# Minibinder variants against a DegV family EDD domain protein

The target is an EDD domain protein of the DegV family, from Bacillota.

Target sequence: MAIKIVADSSCDLTEEMKKELNVEIAPLILELGDKSFVDDENLDVKQYIKEMNVYEGAPKTACPSPNEYMKRYEGPESVFVVTLSKFLSGSYNSAVLAKDMFMEEIGNKFIHVFDSLSAASGETMVAMKINELAKLNFSENEIVEKVSKYIKEMKTFFLLENLEHLAKAGRLNPIVAKVASMLSIKPIMCGDEGNIKLFEKVRGYKKAFNRLIDVIGEEENNFDDKILGIAHCNCLDRALEFKDAVLKKYNFKDVIIVETKGLSSTYADDGGIVIAF

Starting binder sequence: MTAQEQILAFVRAGRFTVPGFLALADRLGNEYARAPSEEGRQAIHAMHDVAQLALSDEDYREFKREFDRRFPQIQ

Predicted complex (target, then binder):
Amino acid sequence: MAIKIVADSSCDLTEEMKKELNVEIAPLILELGDKSFVDDENLDVKQYIKEMNVYEGAPKTACPSPNEYMKRYEGPESVFVVTLSKFLSGSYNSAVLAKDMFMEEIGNKFIHVFDSLSAASGETMVAMKINELAKLNFSENEIVEKVSKYIKEMKTFFLLENLEHLAKAGRLNPIVAKVASMLSIKPIMCGDEGNIKLFEKVRGYKKAFNRLIDVIGEEENNFDDKILGIAHCNCLDRALEFKDAVLKKYNFKDVIIVETKGLSSTYADDGGIVIAF
Amino acid sequence: MTAQEQILAFVRAGRFTVPGFLALADRLGNEYARAPSEEGRQAIHAMHDVAQLALSDEDYREFKREFDRRFPQIQ
């Protein structure tokens, strides 16, 4: 069966992965005061991060419009959509509205919208799972069932140098971010049913990094058929070190590393690591 | 004063001790018990996150044990 994946731009992918997975990106809009940036292939992400880091206010983002999703649903392929957690963004609701509009205005076809309950490498992993099942010739409804189960079981963790952007965006209590900064705490954060939650406090980045490696083994005990996704913001050396350390301890089937695009970089900031398995 | 303003005032004072957090917990817990709200629940969760960050692991366990004893109905 021919499939197309449509994902919001929080789904961090290389250009090669977009082609291999047949993914079209519905871009979010990034805002630094009066400046707007479209999070598509034309965005210079490194330059955006530089501008964000000198911007004194809170970065803002806007989810893709229903039209940005709807125009990507066209074609003969069965469409599977991957979005940010509906608790972090309006992206899921926009994609569902786009499906309803498409069915009324264009015509009837298979379109399914997944709420990934995640972001960044979590969306990446969902997109890869859809492609895997399609290549194994599962039906559309079987893919929905299996990917929905995969999303519920997937674990997302992250370690950031700076929690300020999450707090300013209302996705973390600003008092918690302030106290963490005051105390040089690098908390391990996680996804919890699509919401961001403090998982474990750790003093100092190196200790938090090493602790997160151990958390993987506490959260999962069979890695033979699992892939670890790592998204990083401007810290490839950290991502490679994390991969090497994890593979020394756990027998993951594969480990993938992607660089964050604009949306993920906005919240992860320089030095951020987001993992999903 | 809102529950979030109480937490901010406490943080600005900078006195991160088990008795200090228990005094804040009594104010927030009693307010929640009298008038439950999602805002009050979130403030209590934020207080626990702040205590977990600011206190040693041993002191945080003491704080949490005592909070749970005083407010067994709050989740």
């Amino acid at each position: 069966m021919a499939i197309k994946i449509v994902a919001d731009s929080s789904c961090d992918l290389t250009e090669e992965m977009k082609k291999e997975l047949n993914v079209e990106i519905a871009p979010l809009i990034l805002e630094l005061g009066d400046k707007s940036f479209v999070d598509d292939e034309n965005l210079d992400v490194k330059q955006y991060i530089k501008e964000m880091n000198v911007y004194e206010g809170a970065p803002k983002t806007a989810c893709p419009s229903p039209n940005e999703y709807m125009k990507r649903y066209e074609g003969p392929e069965s469409v599977f959509v991957v979005t940010l957690s509906k608790f972090l963004s309006g992206s899921y609701n926009s994609a569902v509205l786009a499906k309803d509009m498409f069915m009324e205005e264009i015509g009837n076809k298979f379109i399914h919208v997944f709420d990934s309950l995640s972001a960044a490498s979590g969306e990446t992993m969902v997109a890869m799972k859809i492609n895997e099942l399609a290549k194994l010739n599962f039906s559309e409804n079987e893919i929905v069932e299996k990917v929905s189960k995969y999303i519920k079981e997937m674990k997302t963790f992250f370690l950031l140098e700076n929690l300020e952007h999450l707090a300013k965006a209302g996705r973390l209590n600003p008092i918690v971010a302030k106290v963490a900064s005051m105390l040089s705490i690098k908390p391990i954060m996680c996804g919890d049913e699509g919401n961001i939650k403090l998982f474990e406090k750790v003093r100092g980045y190196k200790k938090a990094f090493n602790r997160l490696i151990d958390v993987i083994g506490e959260e999962e005990n069979n890695f033979d058929d699992k892939i670890l996704g790592i998204a990083h913001c401007n810290c490839l050396d950290r991502a490679l070190e994390f991969k090497d350390a994890v593979l020394k301890k756990y027998n993951f089937k594969d480990v993938i590393i992607v660089e964050t695009k604009g949306l993920s970089s906005t919240y992860a900031d320089d030095g951020g690591i987001v993992i999903a398995f | 004063m809102t529950a979030q303003e109480q937490i901010l005032a406490f943080v600005r004072a900078g006195r991160f001790t088990v008795p200090g957090f228990l005094a804040l917990a009594d104010r927030l817990g009693n307010e929640y018990a009298r008038a439950p709200s999602e805002e009050g629940r979130q403030a209590i969760h934020a207080m626990h996150d702040v205590a977990q960050l600011a206190l040693s692991d041993e002191d945080y366990r003491e704080f949490k044990r005592e909070f749970d004893r005083r407010f067994p109905q709050i989740q």

Nothing here is measured in a lab: structures and outcomes alike are computed predictions.

## 1. Ala46→Met

Problem: Ala46, in binder helix 3, only grazes the target's Asn173 and Val176. What does methionine do here?

Solution: Predicted binding is weaker, so the starting design stays. The variant cannot be placed reliably on the target, but the site may lack room for a long side chain.

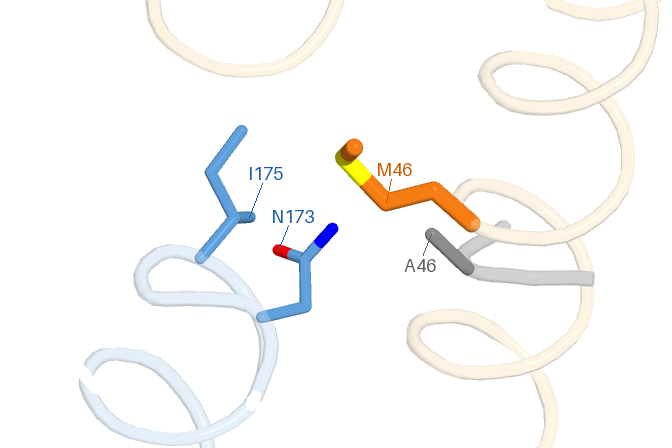
Ala46→Met, with the old side chain in gray, the new one in orange, and target residues Asn173 and Ile175 in blue. Each close-up shows one of several predicted models, with close polar atoms joined by dashes; only those that persist from model to model count as bonds in the text.

## 2. Ser56→Tyr

Problem: Ser56, in a binder loop, makes marginal contact with the target's Lys201. How does tyrosine compare?

Solution: The variant is far less likely to bind, by the model, and Ser56 stays. No dependable bound arrangement emerges. A bulky ring may crowd the target or distort the loop.

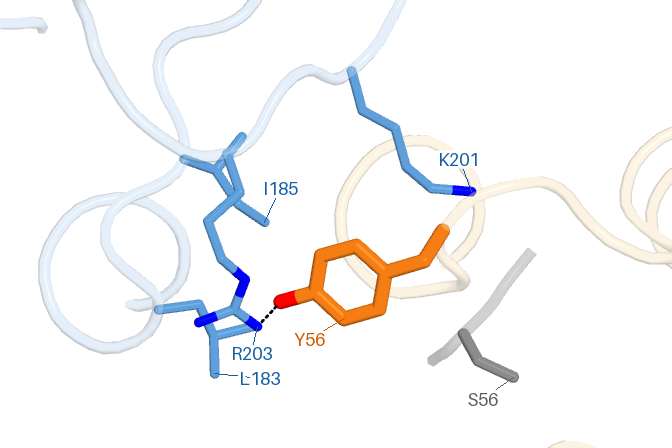
Ser56→Tyr, with target residues Leu183, Ile185, Lys201 and Arg203.

## 3. Leu53→Asp

Problem: Leu53, in binder helix 3, nestles among the target's Val176, Val179, Ala180, Ile185 and Leu198. What follows from a mutation to aspartate?

Solution: Predicted affinity decreases sharply, so Leu53 is kept. The binder's placement becomes uncertain, probably because burying a charge among nonpolar side chains is costly and leucine's hydrophobic packing is lost.

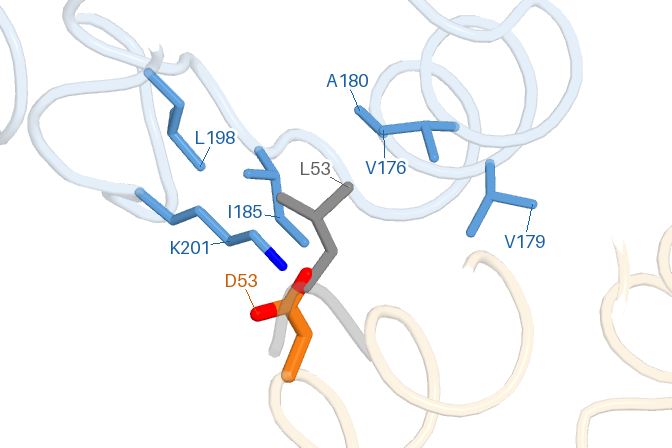
Leu53→Asp, with target residues Val176, Val179, Ala180, Ile185 and Leu198.

## 4. Arg12→Asp

Problem: Arg12, in binder helix 1, lies near the target's Lys178, which is also positive. What does aspartate change?

Solution: Predicted binding is much stronger, making this the best design so far. Asp12 forms a salt bridge with Lys178, so attraction likely replaces repulsion. The binder's Gln4 also gains a hydrogen bond to the target's Asn173, while binder residues Val11 and Ala46 settle against target residues Ile175 and Asn173, respectively.

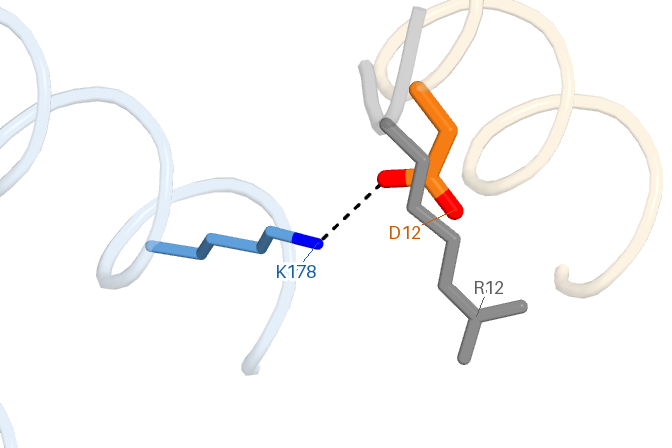
Arg12→Asp, with target residue Lys178.

## 5. Ile7→Leu

Problem: In the binder now carrying Asp12, Ile7 of helix 1 rests against the target's Ile175. How does leucine fare?

Solution: Predicted affinity is about the same, and Ile7 stays. Leucine touches the same target residue, suggesting that either of these similarly sized hydrophobic side chains serves.

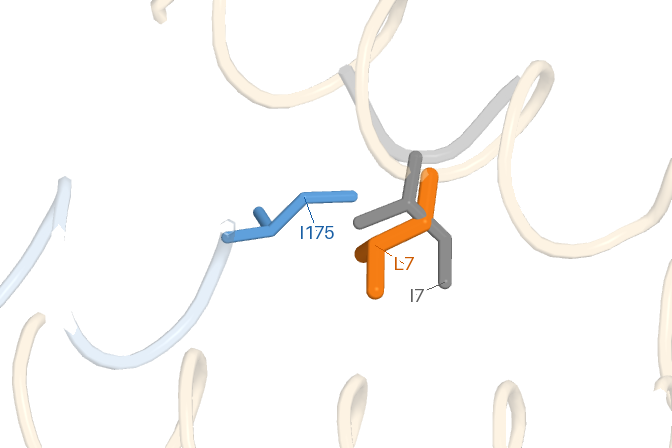
Ile7→Leu, with target residue Ile175.

## 6. Leu55→Trp

Problem: Leu55, in a binder loop, has a backbone hydrogen bond with the target's Lys201. What happens with tryptophan?

Solution: Predicted affinity is far lower, so Leu55 remains. The backbone bond survives, and binder residues Asp12 and Ala46 gain contact with target residues Met182 and Ile175, respectively. However, the binder's Leu8 and Val11 leave Ile175, and its Gln4 loses the bond to target Asn173. The large ring may shift how the binder sits.

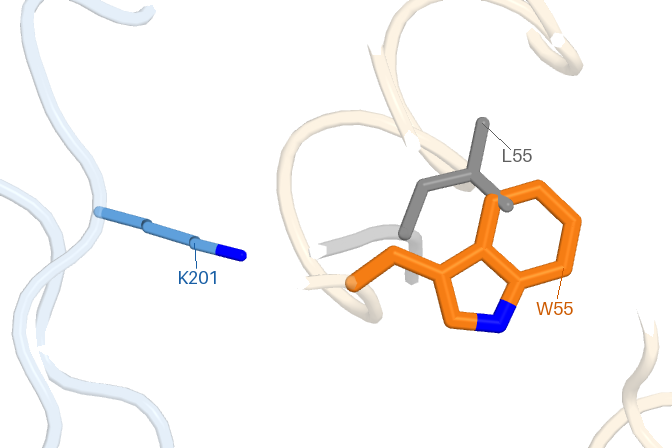
Leu55→Trp, with target residue Lys201.

## 7. Ala33→Leu

Problem: Ala33, in binder helix 2, has no consistent contact with the target. What is the effect of leucine?

Solution: Predicted binding is essentially unchanged, and the mutation is not carried forward. Leucine makes no lasting target contact either, which probably explains the result.

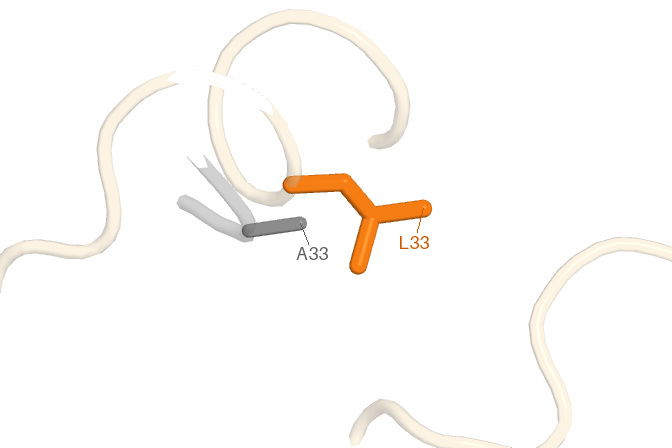
Ala33→Leu, with no target residue close enough to be drawn.

## 8. Ala54→Ile

Problem: Ala54, in binder helix 3, just brushes the target's Leu183. How does isoleucine compare?

Solution: Predicted affinity decreases, so Ala54 stays. Isoleucine meets the target's Val179 and Leu183, and binder Phe16 also reaches Leu183. Yet binder Gln4 loses its bond to target Asn173, and binder Leu8 and Val11 part from target Ile175. The added bulk may nudge helix 1 out of position.

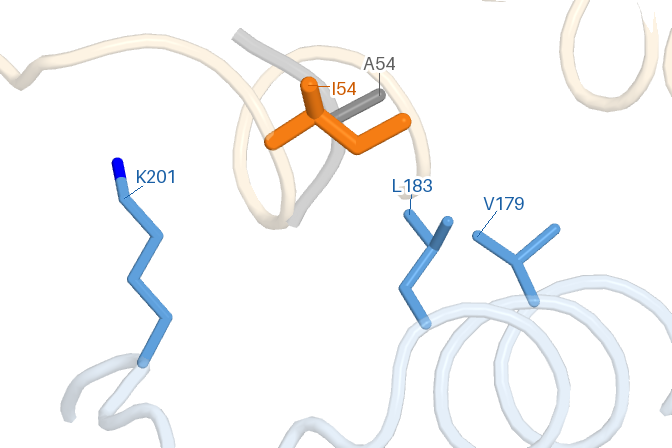
Ala54→Ile, with target residues Val179, Leu183 and Lys201.

## 9. Val11→Leu

Problem: Val11, in binder helix 1, lies against the target's Ile175, Val179 and Met182. What does leucine do here?

Solution: By the model, this variant is much less likely to bind, and Val11 is retained. There is no trustworthy complex to inspect. Since leucine is also hydrophobic, its greater length or different branching probably fits poorly.

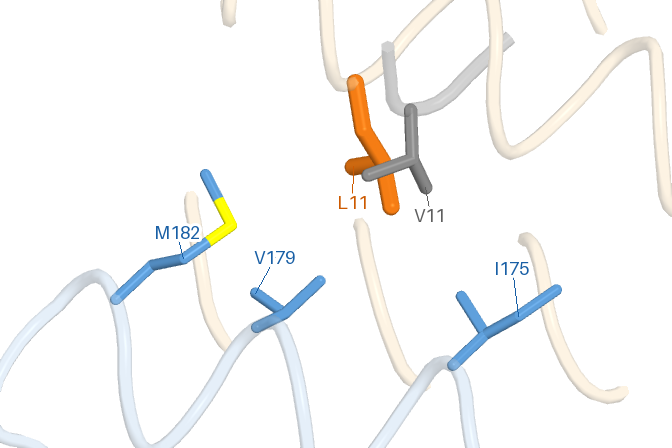
Val11→Leu, with target residues Ile175, Val179 and Met182.

## 10. Gln52→Phe

Problem: Gln52, in binder helix 3, touches the target's Leu198 and has a backbone hydrogen bond with its Lys201. How does phenylalanine fare?

Solution: Predicted affinity is higher, and this becomes the best design so far. Phe52 keeps those contacts and adds the target's Glu200, suggesting that its flat ring covers this strand better. Binder Val11 and Phe16 reach target Leu183, and binder Gln42 gains a backbone hydrogen bond with target Asn173. Binder Gln4 loses its bond to Asn173, while binder Leu8 and Val11 leave target Ile175. The same losses accompany Leu55→Trp and Ala54→Ile, so they cannot by themselves explain those outcomes.

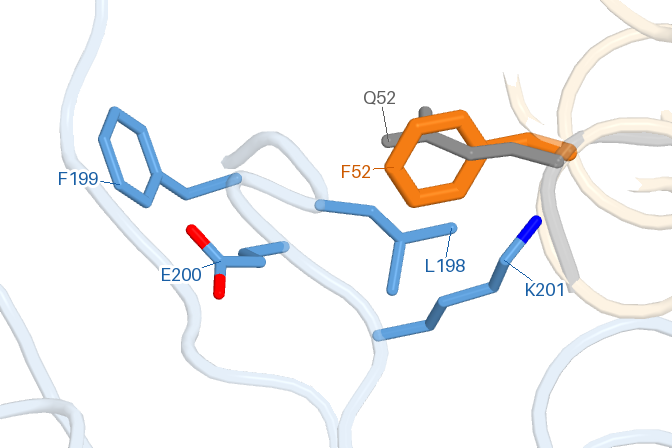
Gln52→Phe, with target residues Leu198, Phe199, Glu200 and Lys201.

## 11. Phe52→Ala

Problem: The binder's Phe52 now lies across the target's Leu198 and Glu200, with a backbone bond to its Lys201. What follows from a mutation to alanine?

Solution: Predicted binding is much weaker, so Phe52 stays. Alanine retains only the backbone bond, implying that side-chain packing matters here. Elsewhere the interface largely reverts to its previous contacts, including the salt bridge between binder Asp12 and target Lys178, which the Phe52 design lacks.

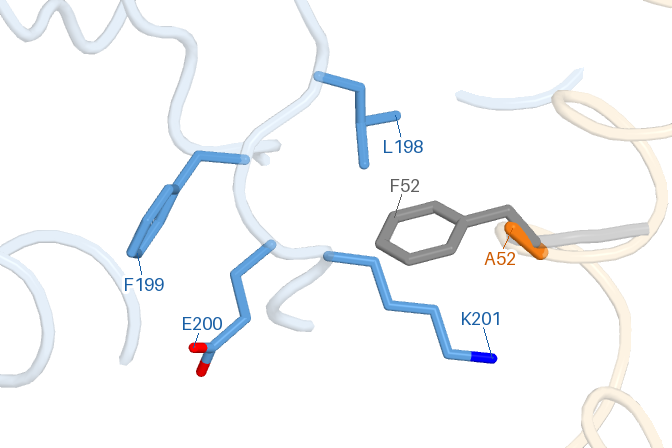
Phe52→Ala, with target residues Leu198, Phe199, Glu200 and Lys201.

## 12. Leu55→Trp

Problem: With Phe52 in the binder, its Leu55 still has a backbone bond with the target's Lys201. What does tryptophan do in this setting?

Solution: Predicted affinity again decreases steeply, and Leu55 stays. The backbone bond persists, but binder Asp57 loses its salt bridge to Lys201, and binder Val11 and Phe16 separate from target Leu183. The ring seems too bulky in either setting.

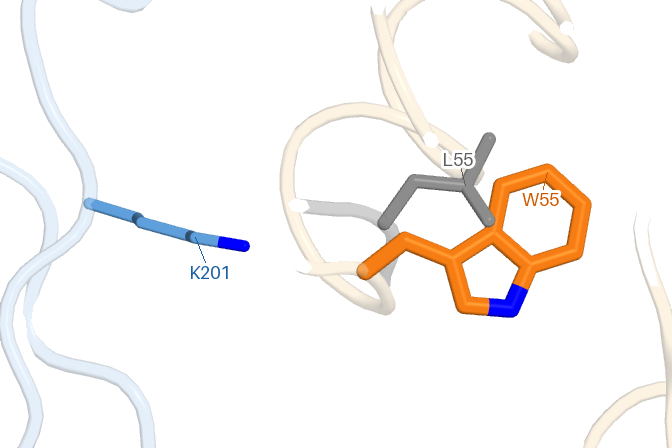
Leu55→Trp, with target residue Lys201.

## 13. Ala46→Val

Problem: In the best design so far, binder Ala46 contacts the target's Ile175. How does valine compare?

Solution: Predicted affinity holds roughly level, so Ala46 stays. Valine touches target Asn173 instead. Binder Gln4 likewise trades Ile175 for a hydrogen bond to Asn173, binder Asp12 pairs with target Lys178, and binder Phe16 reaches target Met182. Binder Val11 and Phe16 lose target Leu183. These exchanges may cancel out, with compact valine apparently easier to accommodate than methionine.

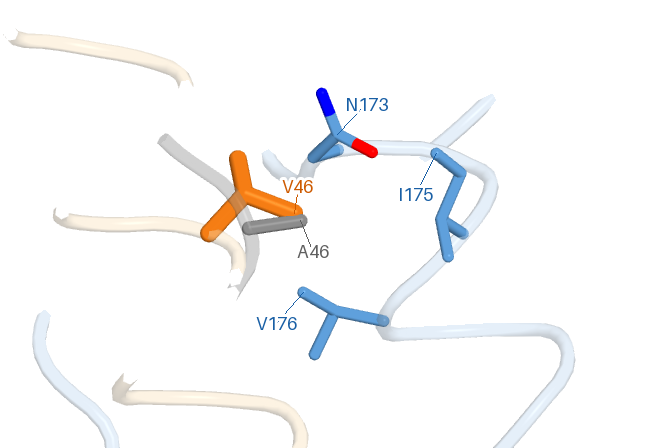
Ala46→Val, with target residues Asn173, Ile175 and Val176.

## 14. Asp49→Glu

Problem: Asp49, in binder helix 3, sits against the target's Val176 and Leu198. What is the effect of glutamate?

Solution: Predicted binding is weaker, and Asp49 is kept. Glutamate has the same charge and partners, so the contacts do not explain the difference. Its extra length may fit less comfortably.

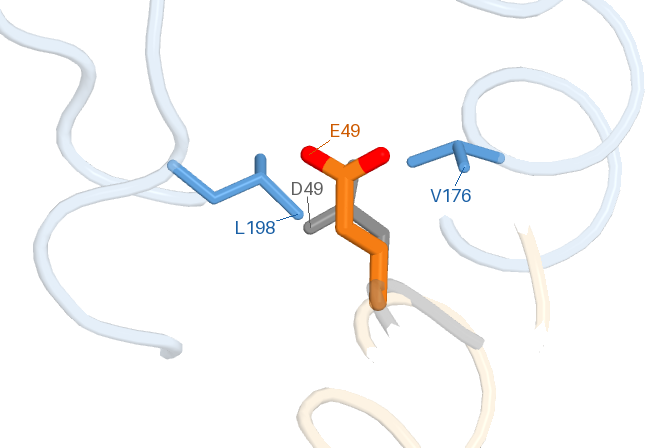
Asp49→Glu, with target residues Val176 and Leu198.

## The overall best design

The best design carries Arg12→Asp + Gln52→Phe. Its predicted binding is far stronger than the starting design's, and its interface is modelled with confidence.

Final binder sequence: MTAQEQILAFVDAGRFTVPGFLALADRLGNEYARAPSEEGRQAIHAMHDVAFLALSDEDYREFKREFDRRFPQIQ

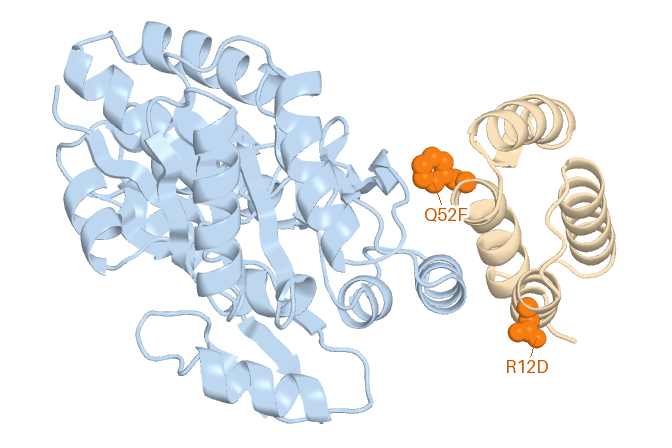
The whole final complex, with the target in pale blue, the binder in pale orange, and the side chains from Arg12→Asp + Gln52→Phe as orange spheres.

## What this target wants from a binder

The predictions favor closely fitted hydrophobic side chains against the target helix spanning Ile175 to Leu183. The binder's Val11 and Leu53 appear central, supported by its Ile7, Leu8, Phe16 and Val50. Along the target's strand, they favor phenylalanine at binder position 52, and aspartate over glutamate at 49.

Acidic residues suit the nearby target lysines. Binder Asp57 pairs with target Lys201, which also has backbone hydrogen bonds with binder positions 52 and 55. Near target Lys178, aspartate is favored over arginine at binder position 12. That salt bridge is absent from the final complex, so removing repulsion may be what matters most.

The predictions argue against aspartate at binder position 53, alanine at 52, leucine at 11, methionine at 46, isoleucine at 54, and large aromatic rings at loop positions 55 and 56.